Designing a small helical binder for a BON domain protein

The surface this binder covers has three parts: a helix rich in lysine and arginine, strands that expose valine and leucine, and neighbouring loops containing glycine, serine and proline. It belongs to a BON domain-containing protein from Paraburkholderia.

Target sequence: MQNSKLITAVLAAALLAAASAYAQESSDATQSPPPLQKKVLRAQNRQTEHAVRKALTATKGLNSSGVVVLAKNGAVTLEGSVPEESQIALAQNAAQGVAQAKSVTNRLTVKEPGN

Starting binder, 80 residues: PSLRERVRRIVERLARREFRRYPFLKYYSIDSIMARLLTPVMEASEDEIEDVEDEDEFREIVLYVARQFFRALRWELRNQ

Predicted starting complex, target first:
Amino acid sequence: MQNSKLITAVLAAALLAAASAYAQESSDATQSPPPLQKKVLRAQNRQTEHAVRKALTATKGLNSSGVVVLAKNGAVTLEGSVPEESQIALAQNAAQGVAQAKSVTNRLTVKEPGN
Amino acid sequence: PSLRERVRRIVERLARREFRRYPFLKYYSIDSIMARLLTPVMEASEDEIEDVEDEDEFREIVLYVARQFFRALRWELRNQ
């Protein structure tokens, strides 16, 4: 078999150019994307969640071990709990600083250790 | 049972196995914990759950939901 990595790279470049034109028009689309694109959209959501998680972990003064990060098409929701009320704002600010996070909905609650 | 309910049941079973013997469950409802911590993950994943076409996709989504839920659950149990 020929090396499919080169063929994949050429097809990816062609699809990227077409996707740029299509993305501009499809921002108004109301229908579900084709099955192949759902895998790409899922990967994008996971990547956004990872980027937000990384920002939370790097934030000093924030205990994010109880924070659940949920992303859907750039809409980030923070769920779960932090040990102090001041940390809710820290989590909000960290998530808002992530380029992939187009919006942040903060549903964190306070759960003090030992209570 | 719906596909959503199947995912919920599997994640609940995994949670009970992972954190065996949660005596505090007598004083706190596991259903309450599921509603607060698991339901938001399920809602965020609803399109992915409904679009499941094969066993590999089903496994992937179950693991994703379980991972998100377990993070929150372990924090809750540590604070008991």

The binder meets the target mainly through its third and fourth helices. Below, target residues are marked as such, and all others are the binder's. Every structure is predicted, and every outcome comes from comparing computed interfaces, with nothing measured.

What comes of isoleucine in place of Phe69 and tryptophan in place of Asn79, both on the fourth helix? Predicted binding is greatly improved, and both edits carry forward. Ile69 rests against target Val68, where phenylalanine had no steady contact, and Trp79 offers target Pro113 a broader surface. Added nonpolar contact may help, although the whole pose also shifts.

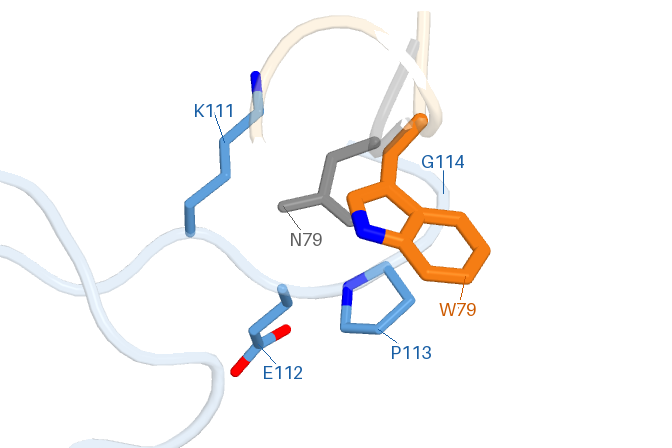
Tryptophan in place of Asn79 near target Pro113, with the old side chain gray, the new one orange and target residues blue. In every panel, a dashed line is a polar contact in that particular model; the description keeps to bonds found in a majority of the models.

How about phenylalanine in place of Trp75 and arginine in place of Trp79? The predicted loss is large, and the binder has no reliable placement. Trp75 had spread across the target's loops at Ser65, Gly66, Ser81, Pro83 and Lys111, a patch that a smaller ring may cover poorly.

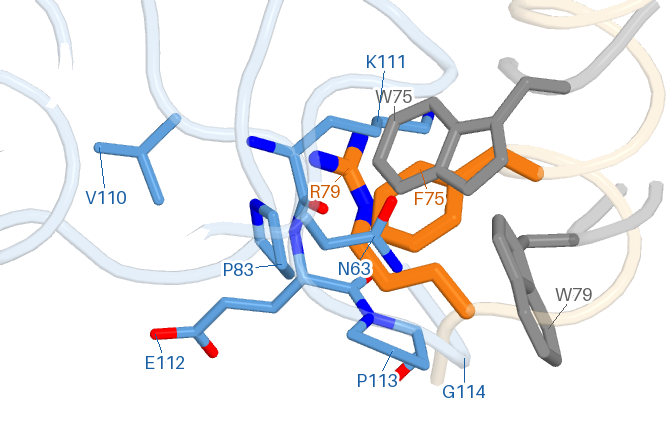
Phenylalanine in place of Trp75 and arginine in place of Trp79, overlaid on the earlier pose near target Pro83 and Pro113.

What about tyrosine in place of Ser32, arginine in place of Tyr64, aspartate in place of Gln68 and leucine in place of Ala72? This variant scores far below the best design so far. Arg64 pairs with target Glu49 but lies near the like charge of target Arg46, while position 68 loses its hydrogen bond to the target's Val69 backbone. In the shifted pose, Leu72 touches target Val68 and Tyr32 has no steady partner.

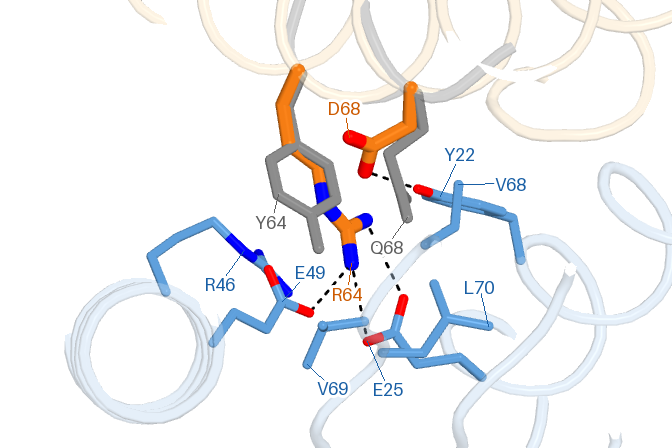
Arginine in place of Tyr64 and aspartate in place of Gln68 near target Arg46, Glu49 and Val69, with the old binder overlaid on the new pose.

What follows from glutamate in place of Ala44 and arginine in place of Ala72? Predicted binding is sharply reduced. Glu44, on the third helix, still touches target Leu70 but brings negative charge near target Glu79. Arg72 reaches target Val68 and Gly80, perhaps fitting less well than alanine did against target Gly66.

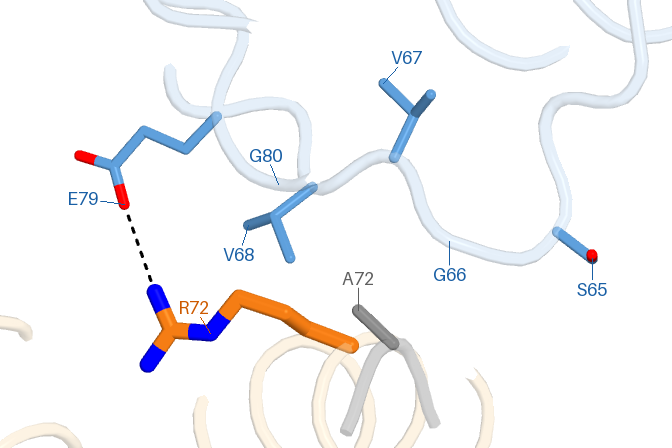
Arginine in place of Ala72, near target Gly66, Val68 and Gly80.

And arginine in place of Ala44, with lysine in place of Ala72? The predicted effect is negative. Arg44 forms a salt bridge with target Glu79, but Lys72 now touches target Val68 and Ile69 loses that contact. A long side chain at 72 may displace its neighbours.

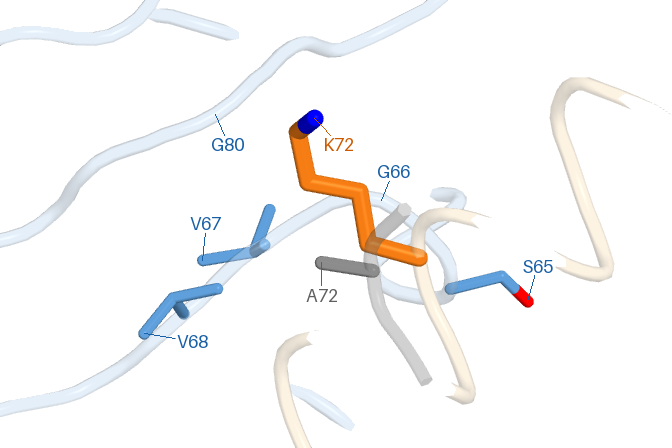
Lysine in place of Ala72, near target Gly66, Val68 and Gly80.

What happens with lysine in place of Gln68 and leucine in place of Trp79? Predicted binding is improved, making this the best design so far. Lys68 keeps the hydrogen bond to the target's Val69 backbone and adds a salt bridge with target Glu49, which neutral glutamine cannot make. Leu79 lies against target Lys111 and Pro113, so either edit could contribute.

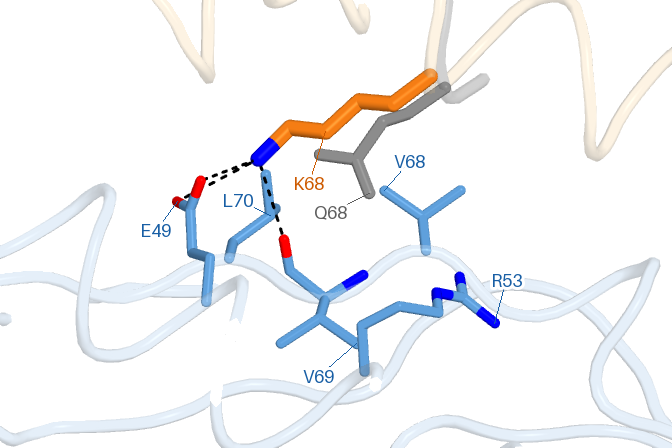
Lysine in place of Gln68, near target Glu49 and Val69.

How does the third helix take arginine in place of both Glu43 and Asp47? The pair is predicted to be damaging. Asp47's salt bridge with target Lys72 disappears, and Arg43 sits near target Arg107. Positive charge probably suits these basic neighbours poorly.

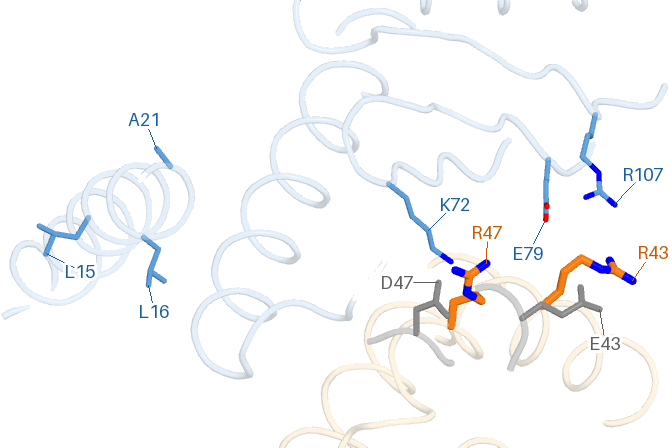
Arginine in place of Glu43 and Asp47, near target Lys72 and Arg107.

What of glutamine in place of both Glu57 and Glu76, leucine in place of Ile69 and glycine in place of Leu79? The result is a large predicted loss, with no dependable pose. Glu57 had paired with target Arg42, and Leu79 had covered target Lys111 and Pro113. Removing that charge and that side chain may both matter.

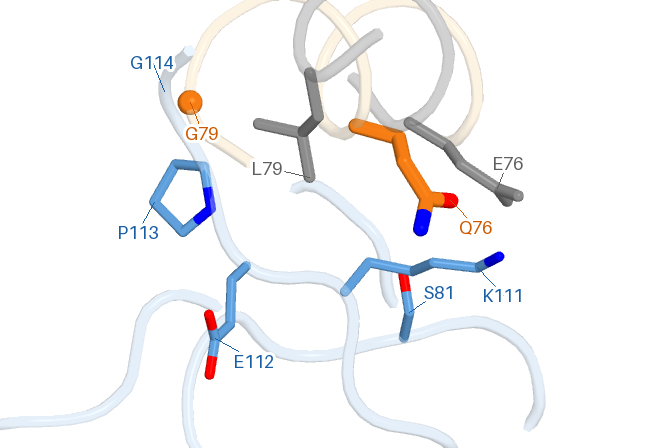
Glycine in place of Leu79 and glutamine in place of Glu76, overlaid on the earlier pose near target Lys111 and Pro113.

How does the binder fare with leucine in place of Asp51, tryptophan in place of Glu57, histidine in place of Trp75 and tyrosine in place of Leu79? Predicted binding is greatly reduced, and its position becomes uncertain. Possible causes include losing the acid facing target Arg42 and putting a smaller, more polar ring against the target's loops.

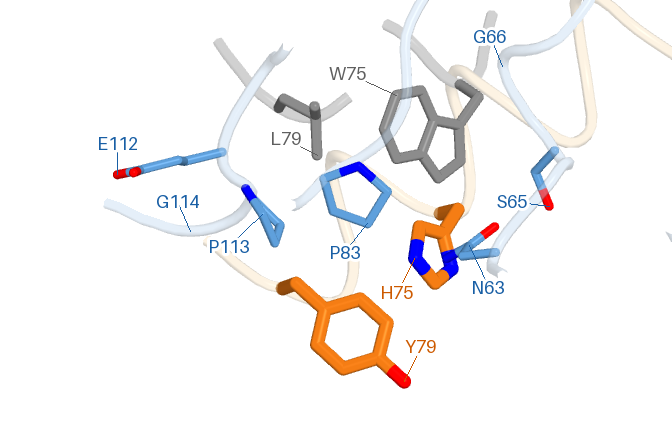
Histidine in place of Trp75 and tyrosine in place of Leu79, overlaid on the earlier pose near target Gly66, Pro83 and Pro113.

What results from tyrosine in place of Met42, phenylalanine in place of Ile69, methionine in place of Phe70 and asparagine in place of Leu79? There is a predicted gain, and all four edits are kept. Phe69 now spans target Val68, Leu70 and Glu79, and Asn79 makes a backbone-to-backbone hydrogen bond with target Gly114. Both are starting residues making new contacts, which suggests that their value depends on their surroundings. Tyr42 and Met70 make no steady target contact, leaving any role of theirs unexplained.

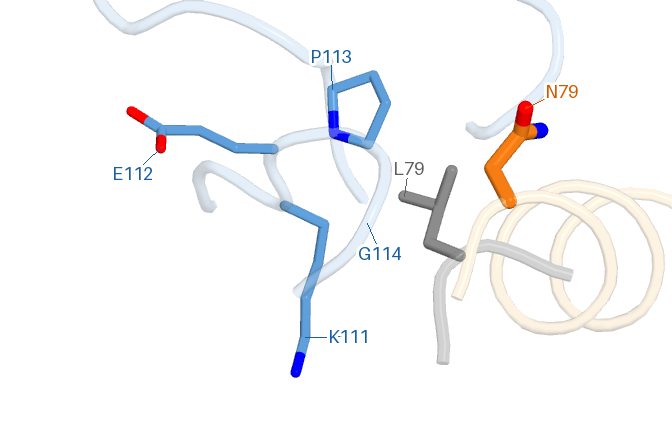
Asparagine in place of Leu79, near target Pro113 and Gly114.

What about leucine in place of Glu48 and tyrosine in place of the terminal Gln80? The predicted effect is strongly negative, and no clear binding arrangement emerges. Glu48 had rested against target Arg42, whereas Gln80 only grazed target Lys111. Losing an acid beside the target's basic helix is a plausible cause.

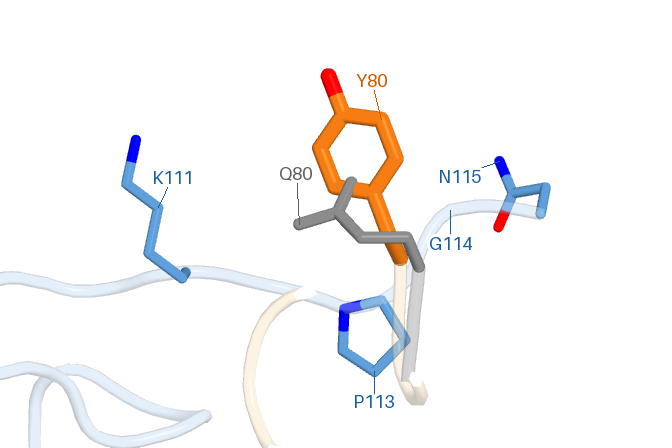
Tyrosine in place of Gln80, near target Lys111 and Pro113.

What do leucine in place of Asp51 and phenylalanine in place of Trp75 do together? They are predicted to be very damaging, leaving the pose unresolved. Asp51, in a loop, only brushed target Ser32 and Lys38. Trp75's broad contact with the target's loops makes it the likelier explanation, though neither edit is tested alone.

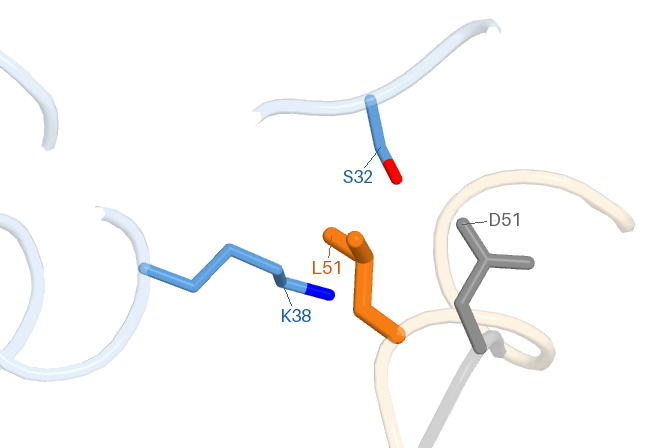
Leucine in place of Asp51, overlaid on the earlier pose near target Ser32 and Lys38.

How about methionine in place of Asp47, glutamine in place of Asp51, lysine in place of Tyr64 and valine in place of Glu76? This variant scores far below the best design so far and cannot be placed reliably. It removes the acids paired with target Lys72 and Lys111, along with the tyrosine that hydrogen-bonded to target Glu49 and His50. The more positive surface may also repel the target.

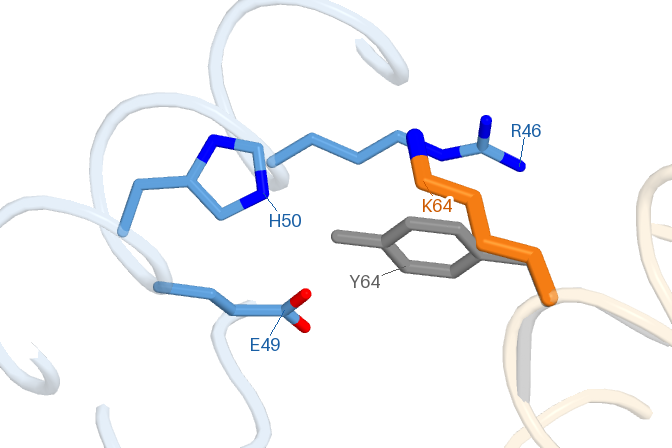
Lysine in place of Tyr64, overlaid on the earlier pose near target Arg46, Glu49 and His50.

What happens with methionine in place of Glu48 and tyrosine in place of Glu60? A large predicted loss follows. Position 48 loses touch with target Arg42, and Tyr60 trades a salt bridge to target Arg46 for a hydrogen bond. The binder shifts, separating Ala44 from target Leu70 and breaking the links from Asp47 to target Lys72 and from Lys68 to target Val69.

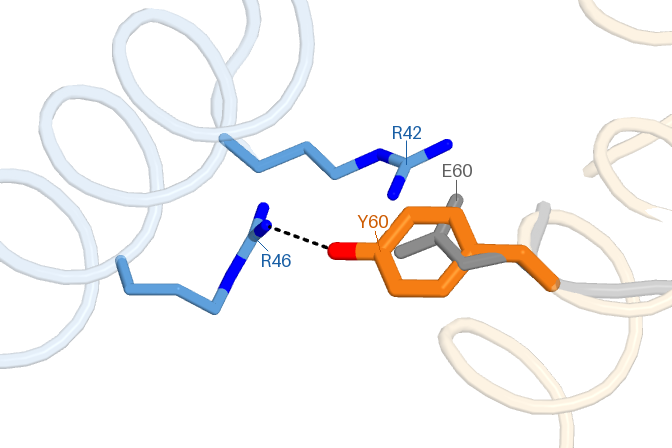
Tyrosine in place of Glu60 near target Arg42 and Arg46, with the old binder overlaid on the new pose.

And serine in place of Glu48, tyrosine in place of Glu60, phenylalanine in place of Tyr64 and glutamine in place of Ala72? Predicted binding is much reduced, without a trustworthy pose to inspect. Two acids facing the target's arginines are gone, as is the hydroxyl that served target Glu49 and His50. Extra bulk at 72 may add to the cost.

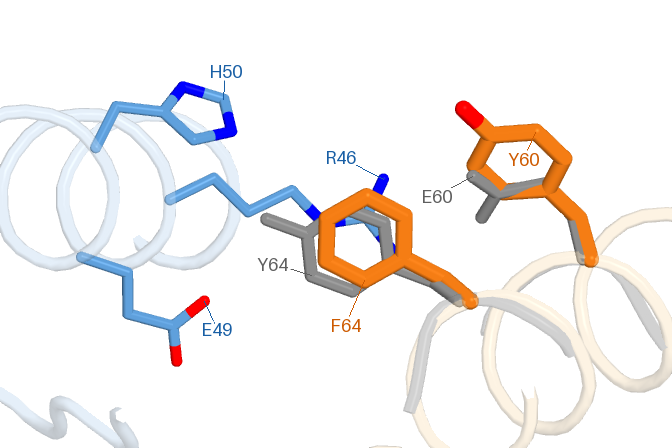
Phenylalanine in place of Tyr64 and tyrosine in place of Glu60, overlaid on the earlier pose near target Arg46, Glu49 and His50.

What comes of tryptophan in place of Asp47, glutamine in place of Asp51, phenylalanine in place of Lys68 and histidine in place of Trp75? The predicted effect is strongly negative, and the binder's placement is uncertain. Aromatic rings cannot reproduce the salt bridges to target Lys72 and Glu49, and histidine probably covers less of the target's loops than tryptophan.

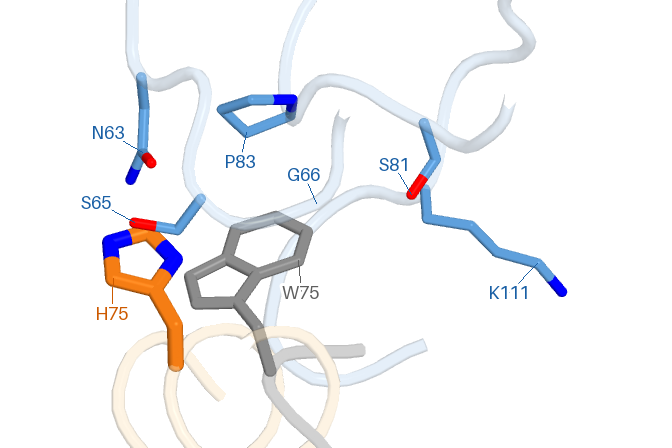
Histidine in place of Trp75, overlaid on the earlier pose near target Asn63, Ser65, Gly66 and Pro83.

The best design overall carries tyrosine in place of Met42, lysine in place of Gln68 and methionine in place of Phe70, with Phe69 and Asn79 restored. Its predicted binding is greatly improved over the start, and its interface is modelled with confidence.

Final sequence: PSLRERVRRIVERLARREFRRYPFLKYYSIDSIMARLLTPVYEASEDEIEDVEDEDEFREIVLYVARKFMRALRWELRNQ

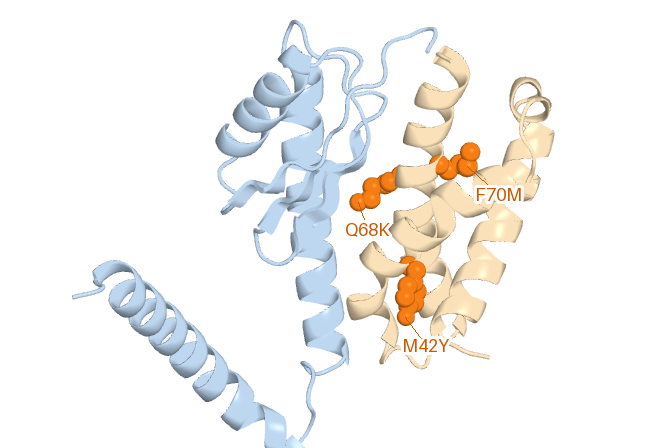
The final complex, with the target pale blue, the binder pale orange and side chains that differ from the start as orange spheres.

Against this target, the predictions favor acids facing its basic residues: Asp47 at target Lys72, Glu48 and Glu57 at target Arg42, Glu60 at target Arg46 and Glu76 at target Lys111. In the middle, they favor hydrogen bond donors, with Tyr64 reaching target Glu49 and His50, and positively charged Lys68 linking target Glu49 to the target's Val69 backbone.

For packing, they favor a hydrophobic residue at 69 over the target's strands, small alanines at 44 and 72, and the broad ring of Trp75 on the target's loops. Position 79 appears more accommodating, since tryptophan, leucine and asparagine each feature in a predicted gain. The predictions argue against shrinking Trp75, enlarging Ala72, replacing Tyr64, and neutralizing or reversing the interface acids. Because every variant combines edits, each of these preferences remains an inference.